# Designing a minibinder against an Enterococcus thioredoxin family protein

The target is a thioredoxin family protein from Enterococcus.

Target sequence: MVKLHQIEAIGHFIEAHEFAFIYVSQPDCSVCHSVLPKLKELLKSYPDIALGEVDGAEVPQVTAAYQVFSAPTLLLFINGKEYIREGRFVQFQKLTFDLDRLYTFGKENVEG

Starting binder sequence: SPLYSDAELRRAVRRAKRAARRFVREDGASLGVAGDPQRVRDLEIALMRIYLRFQLPGPDAPELKRRVERFIAEEMN

Here is the predicted structure of the unmutated complex.
């Protein structure tokens, strides 16, 4: 996990990884306390997904740049484009299903 | 000698395209890309790169990556 302290660092992180997962929190977010450990545990099954943590109070520009209006916000970028967005009430079943489909895609044999 | 011939790479790229299109057809609505042609194309290309990373194993090969990107661009033009 990488802590991202500036808006430019978020952009570089997203561009540097085929799978970039961004977790946006804020101070005094009680829901964030329970979500982050669950997210870290989930991402252990997906070692190619890089996890970046953003404190929304430290990087307030994340709100306008990435349309982040609540905490926590969970974003998955693939090749620099956003494809998963989960808000404060994270649907972990849907998140797990979508991650599994995206992540295992390249390992499946596909008949031509 | 290159590890893969151009013919082998073009076949792999075509397989990657079919796989990516199947994925978008089956899962695109869940990911919110349905009805947005630009987001669909971007996702297809991303999926093709993922597919080809797993289906074309080999040593560190910057030249292979450049050839693969060229053939993706030709296929998706």
């Amino acid at each position: 996990m990488v802590k991202l302290h500036q808006i430019e660092a978020i952009g570089h992180f997203i561009e540097a990884h085929e799978f970039a997962f961004i977790y946006v929190s804020q101070p005094d977010c009680s829901v964030c306390h329970s979500v982050l450990p669950k997210l870290k545990e989930l991402l252990k099954s997906y070692p190619d997904i890089a996890l970046g943590e953003v404190d929304g109070a430290e990087v307030p520009q994340v709100t306008a740049a990435y349309q982040v209006f609540s905490a926590p916000t969970l974003l998955l970028f693939i090749n620099g484009k956003e494809y998963i967005r989960e808000g404060r009430f994270v649907q972990f079943q849907k998140l797990t299903f979508d991650l599994d489909r995206l992540y295992t895609f390249g390992k499946e044999n596909v008949e031509g | 000698s290159p590890l893969y011939s151009d013919a082998e790479l073009r076949r792999a790229v075509r397989r990657a395209k079919r796989a990516a299109r199947r994925f978008v057809r089956e899962d695109g609505a869940s990911l919110g890309v349905a009805g947005d042609p630009q987001r669909v194309r971007d996702l297809e290309i991303a999926l093709m790169r993922i597919y080809l990373r797993f289906q074309l194993p080999g040593p560190d090969a910057p030249e292979l990556k450049r050839r693969v990107e060229r053939f993706i661009a030709e296929e998706m033009n």

Nothing here was measured: the structures and the effects on binding are all computed predictions.

## Contacts along the two binder helices

Round 1. With Ala19Phe + Asp42Trp, the binder's predicted hold on the target loosens. In the starting design, Ala19 on the binder's first helix rests against target Phe105 and Val110, while Asp42 on its second helix only grazes target Lys81 and Tyr83. The variant has no reliable bound structure. Two new aromatic rings may be hard to accommodate, but neither can be blamed alone. The starting sequence remains the working design.

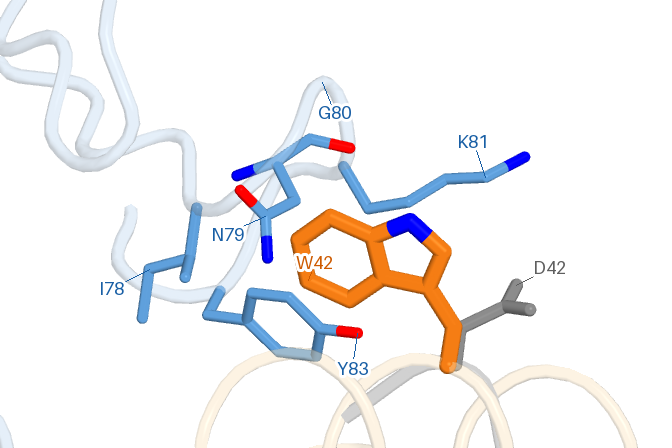
Asp42Trp laid onto the earlier pose near target Lys81 and Tyr83, with the old side chain gray, the new one orange and target residues blue. Throughout, dashed lines are the polar contacts of just the one model drawn; a bond that most other predictions lack is treated as absent in the text.

Round 2. The change is Ala46Gln + Gln55Arg, and the predicted effect is a tighter hold. Both positions lie on the binder's second helix. Where alanine simply touches target Asn79, glutamine hydrogen bonds to it and also reaches target Tyr83. Binder Arg55 keeps the hydrogen bond that glutamine makes to the backbone of target Gly106. The new contacts are at position 46, though the paired test cannot assign credit. Both mutations enter the working design.

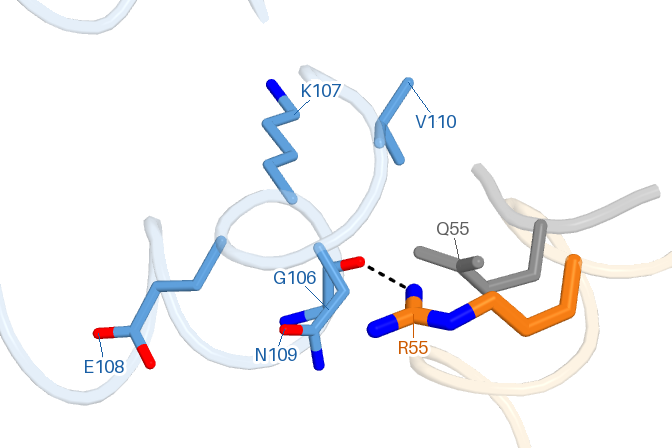
Gln55Arg beside the target loop from Gly106 to Val110.

Round 3. On trying Ser30Thr + Arg55Glu, modelled binding drops. On the binder's first helix, Thr30 retains serine's backbone hydrogen bond with target Lys94 but loses the hydrogen bond to target Asp98. Binder Glu55 gives up the bond to target Gly106 and leans on target Val110, while binder Tyr51 gains contact with target Asn109. The added packing apparently fails to repay the lost hydrogen bonds, and neither mutation is kept.

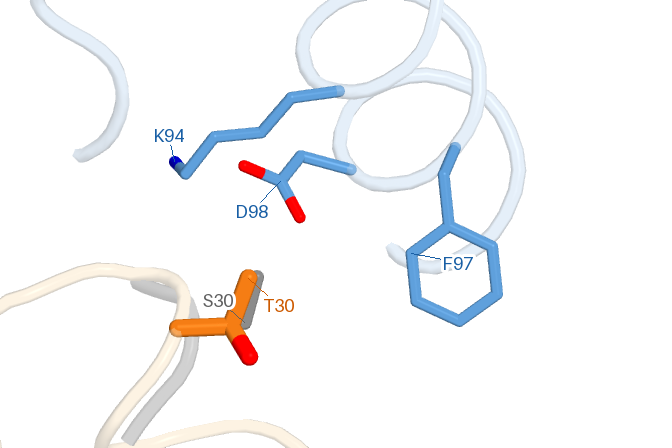
Ser30Thr with target Lys94, Phe97 and Asp98.

## Around target Tyr83 and Phe105

Round 4. With Asp42His, the computed hold loosens. In the current working design, binder Asp42 forms a salt bridge with target Lys81 and a backbone hydrogen bond with target Tyr83. Histidine is mostly uncharged and would be a poorer partner for lysine, although the variant's placement is too uncertain to confirm this explanation. Aspartate stays.

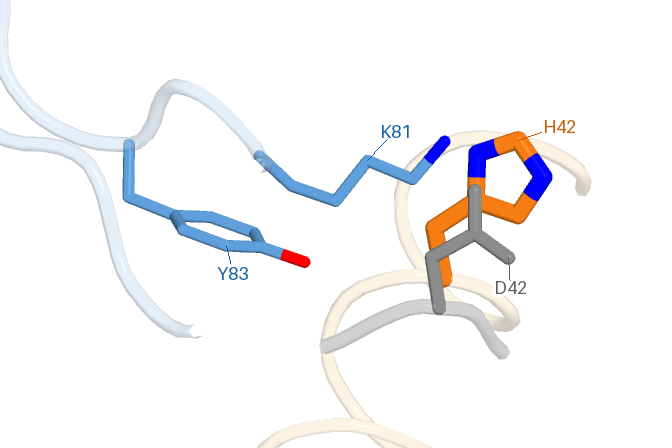
Asp42His with target Lys81 and Tyr83.

Round 5. The mutations are Ala19Ile + Leu43Ile, and the expected hold is far looser. Binder Ala19 touches target Phe105, and binder Leu43 both lies against target Tyr83 and shares a backbone hydrogen bond with it. No dependable complex emerges for the variant. Isoleucine branches next to the backbone, so it could disturb close helical packing at either site despite being hydrophobic. The pair is discarded.

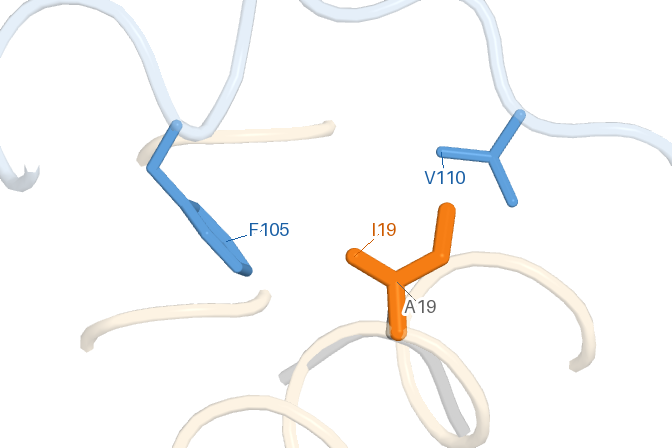
Ala19Ile with target Phe105 and Val110.

Round 6. When Phe23Pro + Leu31Tyr is tried, predicted binding drops sharply. These residues of the binder's first helix cover a target helix: Phe23 meets target Arg101, Leu102 and Phe105, and Leu31 meets target Asp98 and Leu102. The variant cannot be placed with confidence. Proline removes the aromatic surface and tends to break helices, while tyrosine puts a larger, partly polar group in leucine's place. Either could be responsible, and the working design is unchanged.

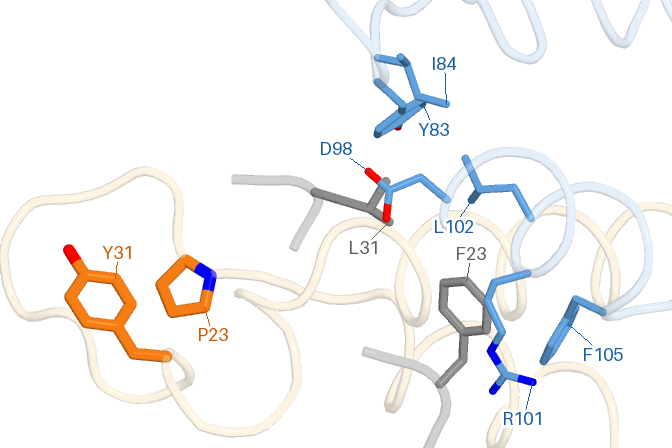
Phe23Pro + Leu31Tyr laid onto the earlier pose, with target Asp98, Arg101, Leu102 and Phe105.

Round 7. With Leu43Phe + Leu47Phe, the modelled hold loosens greatly. On the binder's second helix, Leu43 sits against target Tyr83 and Leu47 against target Phe105. Phenylalanine is also hydrophobic, yet the variant settles into no convincing pose. This suggests that shape matters at one or both sites, with a broad, flat ring fitting less well. Both leucines are retained.

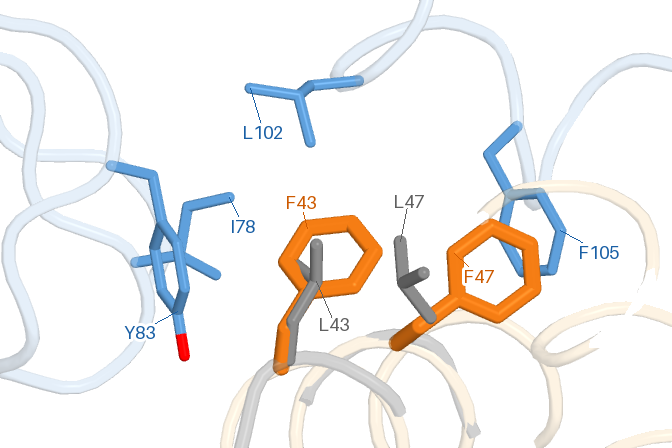
Leu43Phe + Leu47Phe laid onto the earlier pose, with target Ile78, Tyr83, Leu102 and Phe105.

## The target helix and the loop that follows it

Round 8. The change is Phe54Arg, and the predicted effect is a far tighter hold. Phe54, on the binder's second helix, lies against target Gly106 and Lys107. Arginine still touches that lysine and adds hydrogen bonds to the backbone of target Tyr103 and Phe105. Binder Ile50 also gains contact with target Ile78.

The target helix ends here, and the carbonyl oxygens at a helix end often lack hydrogen bond partners. Arginine can donate to them, as phenylalanine cannot, which plausibly outweighs its closeness to the positive charge of target Lys107. Arg54 joins the working design.

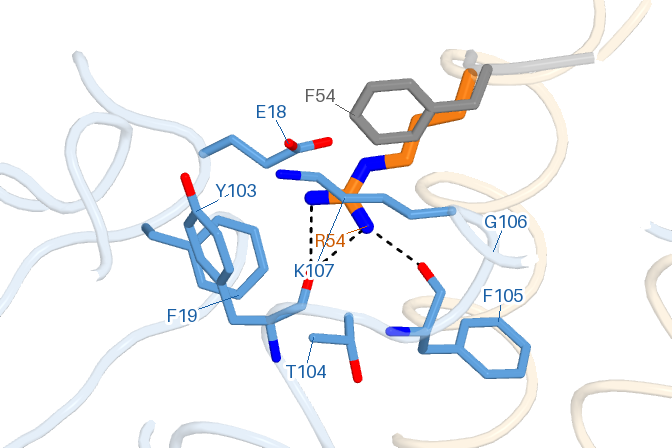
Phe54Arg with target Tyr103, Phe105, Gly106 and Lys107.

Round 9. On trying Ala19Tyr + Phe23Ile, computed binding falls steeply. Both original binder residues touch target Phe105, and Phe23 extends across target Arg101 and Leu102. The variant yields no trustworthy arrangement to inspect. Adding a ring at one site while removing the ring a turn away may spoil their joint fit against the target helix. Neither mutation is carried forward.

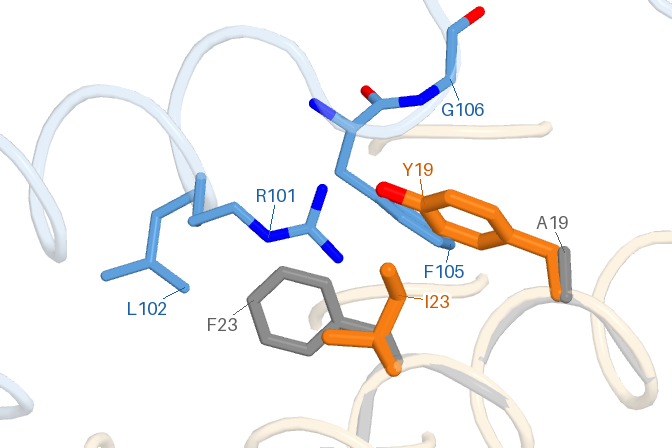
Ala19Tyr + Phe23Ile laid onto the earlier pose, with target Arg101, Leu102 and Phe105.

Round 10. With Asp27Asn, the predicted hold loosens. Asp27, on the binder's first helix, forms a salt bridge with target Arg101. Asparagine is nearly the same size and still touches and hydrogen bonds to that arginine, but it is neutral. So close a comparison points to the negative charge as the useful feature, and aspartate is kept.

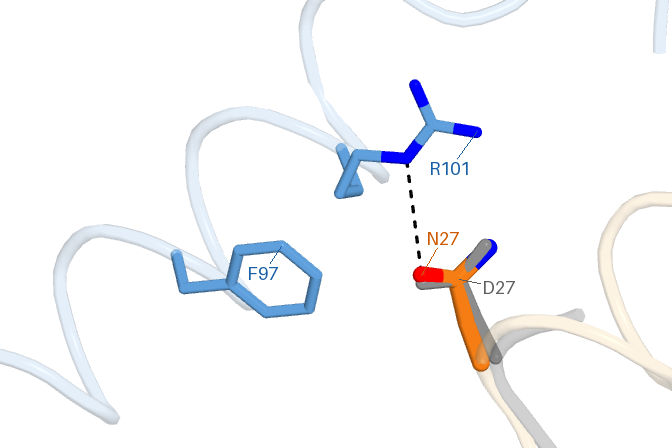
Asp27Asn with target Phe97 and Arg101.

Round 11. The mutation is Ser30Arg, and the modelled hold is about the same. Binder Ser30 has hydrogen bonds with target Lys94 and Asp98. Arginine exchanges these for a salt bridge to target Asp98 and packing against it and target Phe97, while approaching the like charge of target Arg101. Gains and losses seem to cancel, so the working design keeps serine.

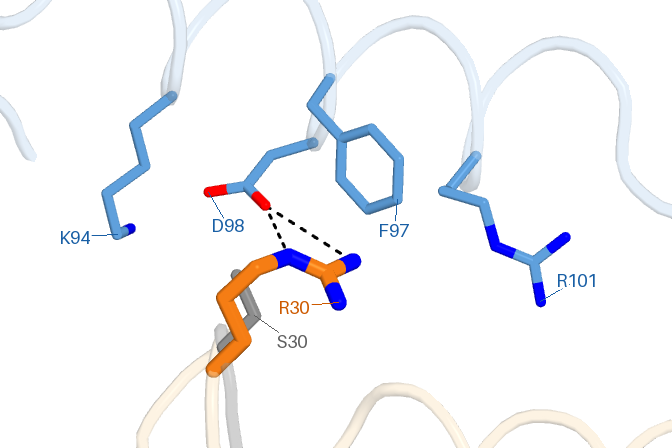
Ser30Arg with target Lys94, Phe97, Asp98 and Arg101.

## Charged residues around the interface

Round 12. When Arg39Tyr is tried, predicted binding drops sharply. In the working design, Arg39 on the second helix only brushes target Glu82. Tyrosine makes a hydrogen bond to that residue's backbone, but the salt bridge between binder Asp42 and target Lys81 disappears. That loss, or the removal of a positive charge near a glutamate, may contribute, though the contacts do not fully explain so large an effect. Arginine stays.

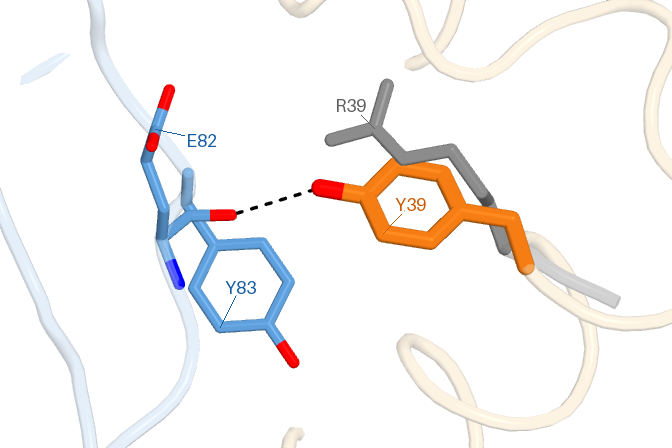
Arg39Tyr with target Glu82 and Tyr83.

Round 13. With Arg53Met, the expected hold loosens. Arg53, on the binder's second helix, lies against target Glu18 and forms a salt bridge with it. Methionine is long but uncharged and finds no lasting target contact. Binder Arg55 gains packing against target Gly106, apparently too little to replace the ion pair, and the mutation is dropped.

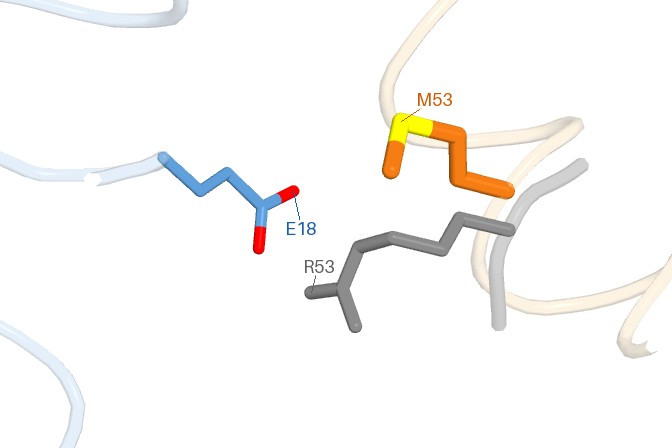
Arg53Met with target Glu18.

Round 14. The change is Arg15Glu + Asp27Asn, and the computed effect is a looser hold. On the binder's first helix, Arg15 touches the target's terminal Gly112, whereas glutamate makes no stable contact. Binder Asn27 again replaces the salt bridge to target Arg101 with a hydrogen bond, while binder Arg54 gains a salt bridge with target Glu18. Since Asp27Asn is unfavorable alone, the effect of Arg15Glu remains unclear. Neither is kept.

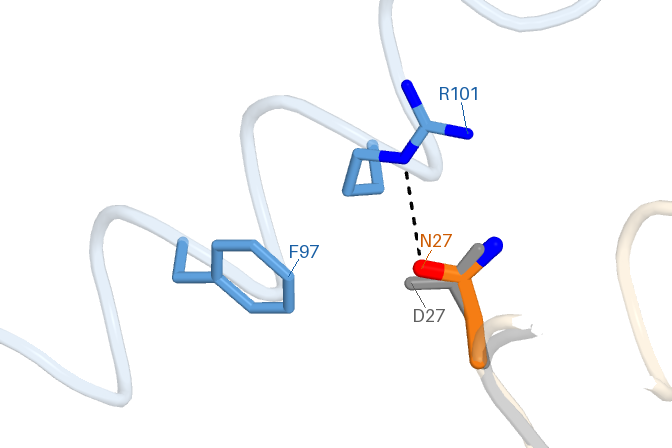
Asp27Asn in the double mutant, with target Phe97 and Arg101.

Round 15. On trying Arg53Glu, modelled binding drops. The salt bridge with target Glu18 gives way to two neighboring negative charges. Together with the methionine result, this suggests that binder position 53 contributes through its positive charge. Arg53 remains in the working design.

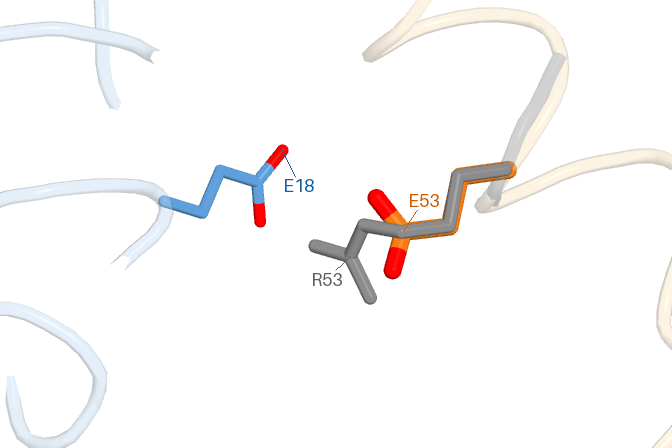
Arg53Glu with target Glu18.

## Beside target Phe105 and Asn79

Round 16. With Ala19Arg + Arg49Lys, the predicted hold tightens. Binder Arg19 preserves alanine's contact with target Phe105 and adds a salt bridge to target Glu108. At position 49 on the binder's second helix, arginine and lysine alike only skim target Asn79. Arginine's flexible stem and charged tip seem suited to a ring with an acid nearby, although this round does not separate the two mutations. Both enter the working design.

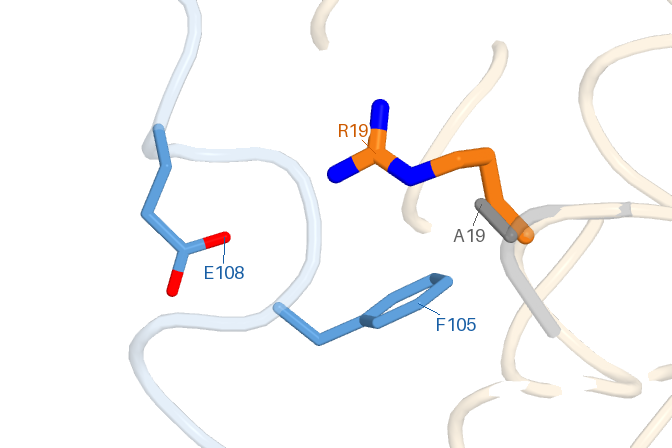
Ala19Arg with target Phe105 and Glu108.

Round 17. The mutation is Arg19Ile, and the expected hold is far looser. Isoleucine still touches target Phe105 but cannot pair with target Glu108. This single mutation shows that binder position 19 matters to the prediction. Lost charge may be only part of the reason, since alanine also lacks it. Every variant with a ring or an isoleucine here fares poorly, hinting that rigid bulk near the backbone is also unwelcome. Arg19 is retained.

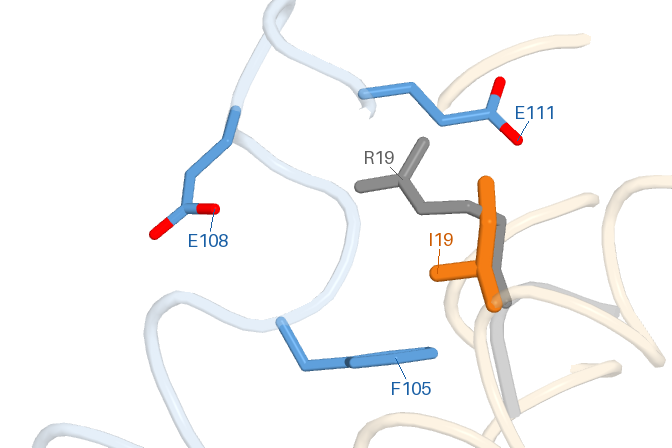
Arg19Ile with target Phe105, Glu108 and Glu111.

Round 18. When Gln46Asp + Ile50Val is tried, computed binding rises. Binder Asp46 trades glutamine's hydrogen bond to target Asn79 for a salt bridge with target Lys81 and a hydrogen bond to target Tyr83, against which it still rests. Binder Asp42 loses its own salbridge to that lysine, so the charge pairing moves one turn along the helix. Nearby, the smaller binder Val50 keeps contact with target Glu18 and Phe19 but no longer reaches target Ile78. The new polar network is a plausible source of the gain, though neither mutation is tested alone. Both are kept.

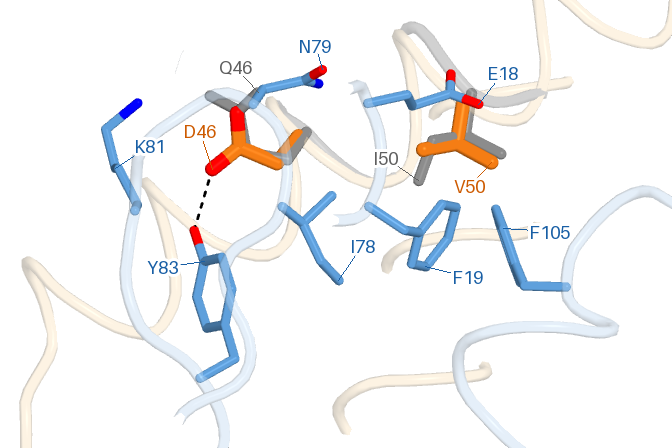
Gln46Asp + Ile50Val with target Glu18, Phe19, Ile78, Asn79, Lys81 and Tyr83.

## The whole interface

The best design carries Ala19Arg + Ala46Asp + Arg49Lys + Ile50Val + Phe54Arg + Gln55Arg relative to the start. It is predicted to bind far better than the starting design, and its interface is modelled with confidence.

Final binder sequence: SPLYSDAELRRAVRRAKRRARRFVREDGASLGVAGDPQRVRDLEIDLMKVYLRRRLPGPDAPELKRRVERFIAEEMN

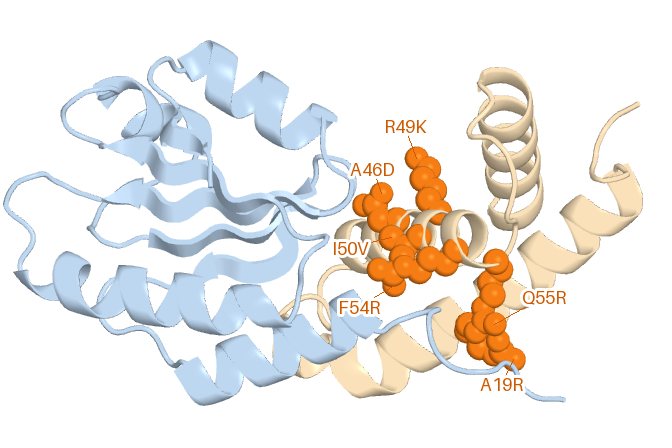
The final complex, with the target pale blue, the binder pale orange and side chains that differ from the start as orange spheres.

The predictions favor a hydrophobic center that keeps its original shape. Binder Phe23, Leu31, Leu47 and Tyr51 cover the patch around target Leu102 and Phe105, while binder Leu43 meets target Tyr83. At binder position 19, arginine is preferred and alanine tolerated. In the final model Arg19 rests on target Phe105 and Val110 without the salt bridge to target Glu108, so that pairing is less certain.

Around this center, the predictions favor complementary polar groups. Acidic binder residues Glu26 and Asp27 face target Arg101, binder Asp46 pairs with target Lys81, and binder Arg53 pairs with target Glu18. The binder also does best keeping Arg39 and Asp42 beside the target strand, while its position 30 accepts serine or arginine, each of which engages target Asp98. The clearest single gain comes from binder Arg54, which donates hydrogen bonds to the backbone at the end of the target helix.

The predictions argue against removing the charge at binder positions 27, 39, 42 or 53, reversing it at 53, or placing isoleucine at 19. They also disfavor new rings, proline and branching next to the backbone in the hydrophobic center, although that evidence comes from paired mutations.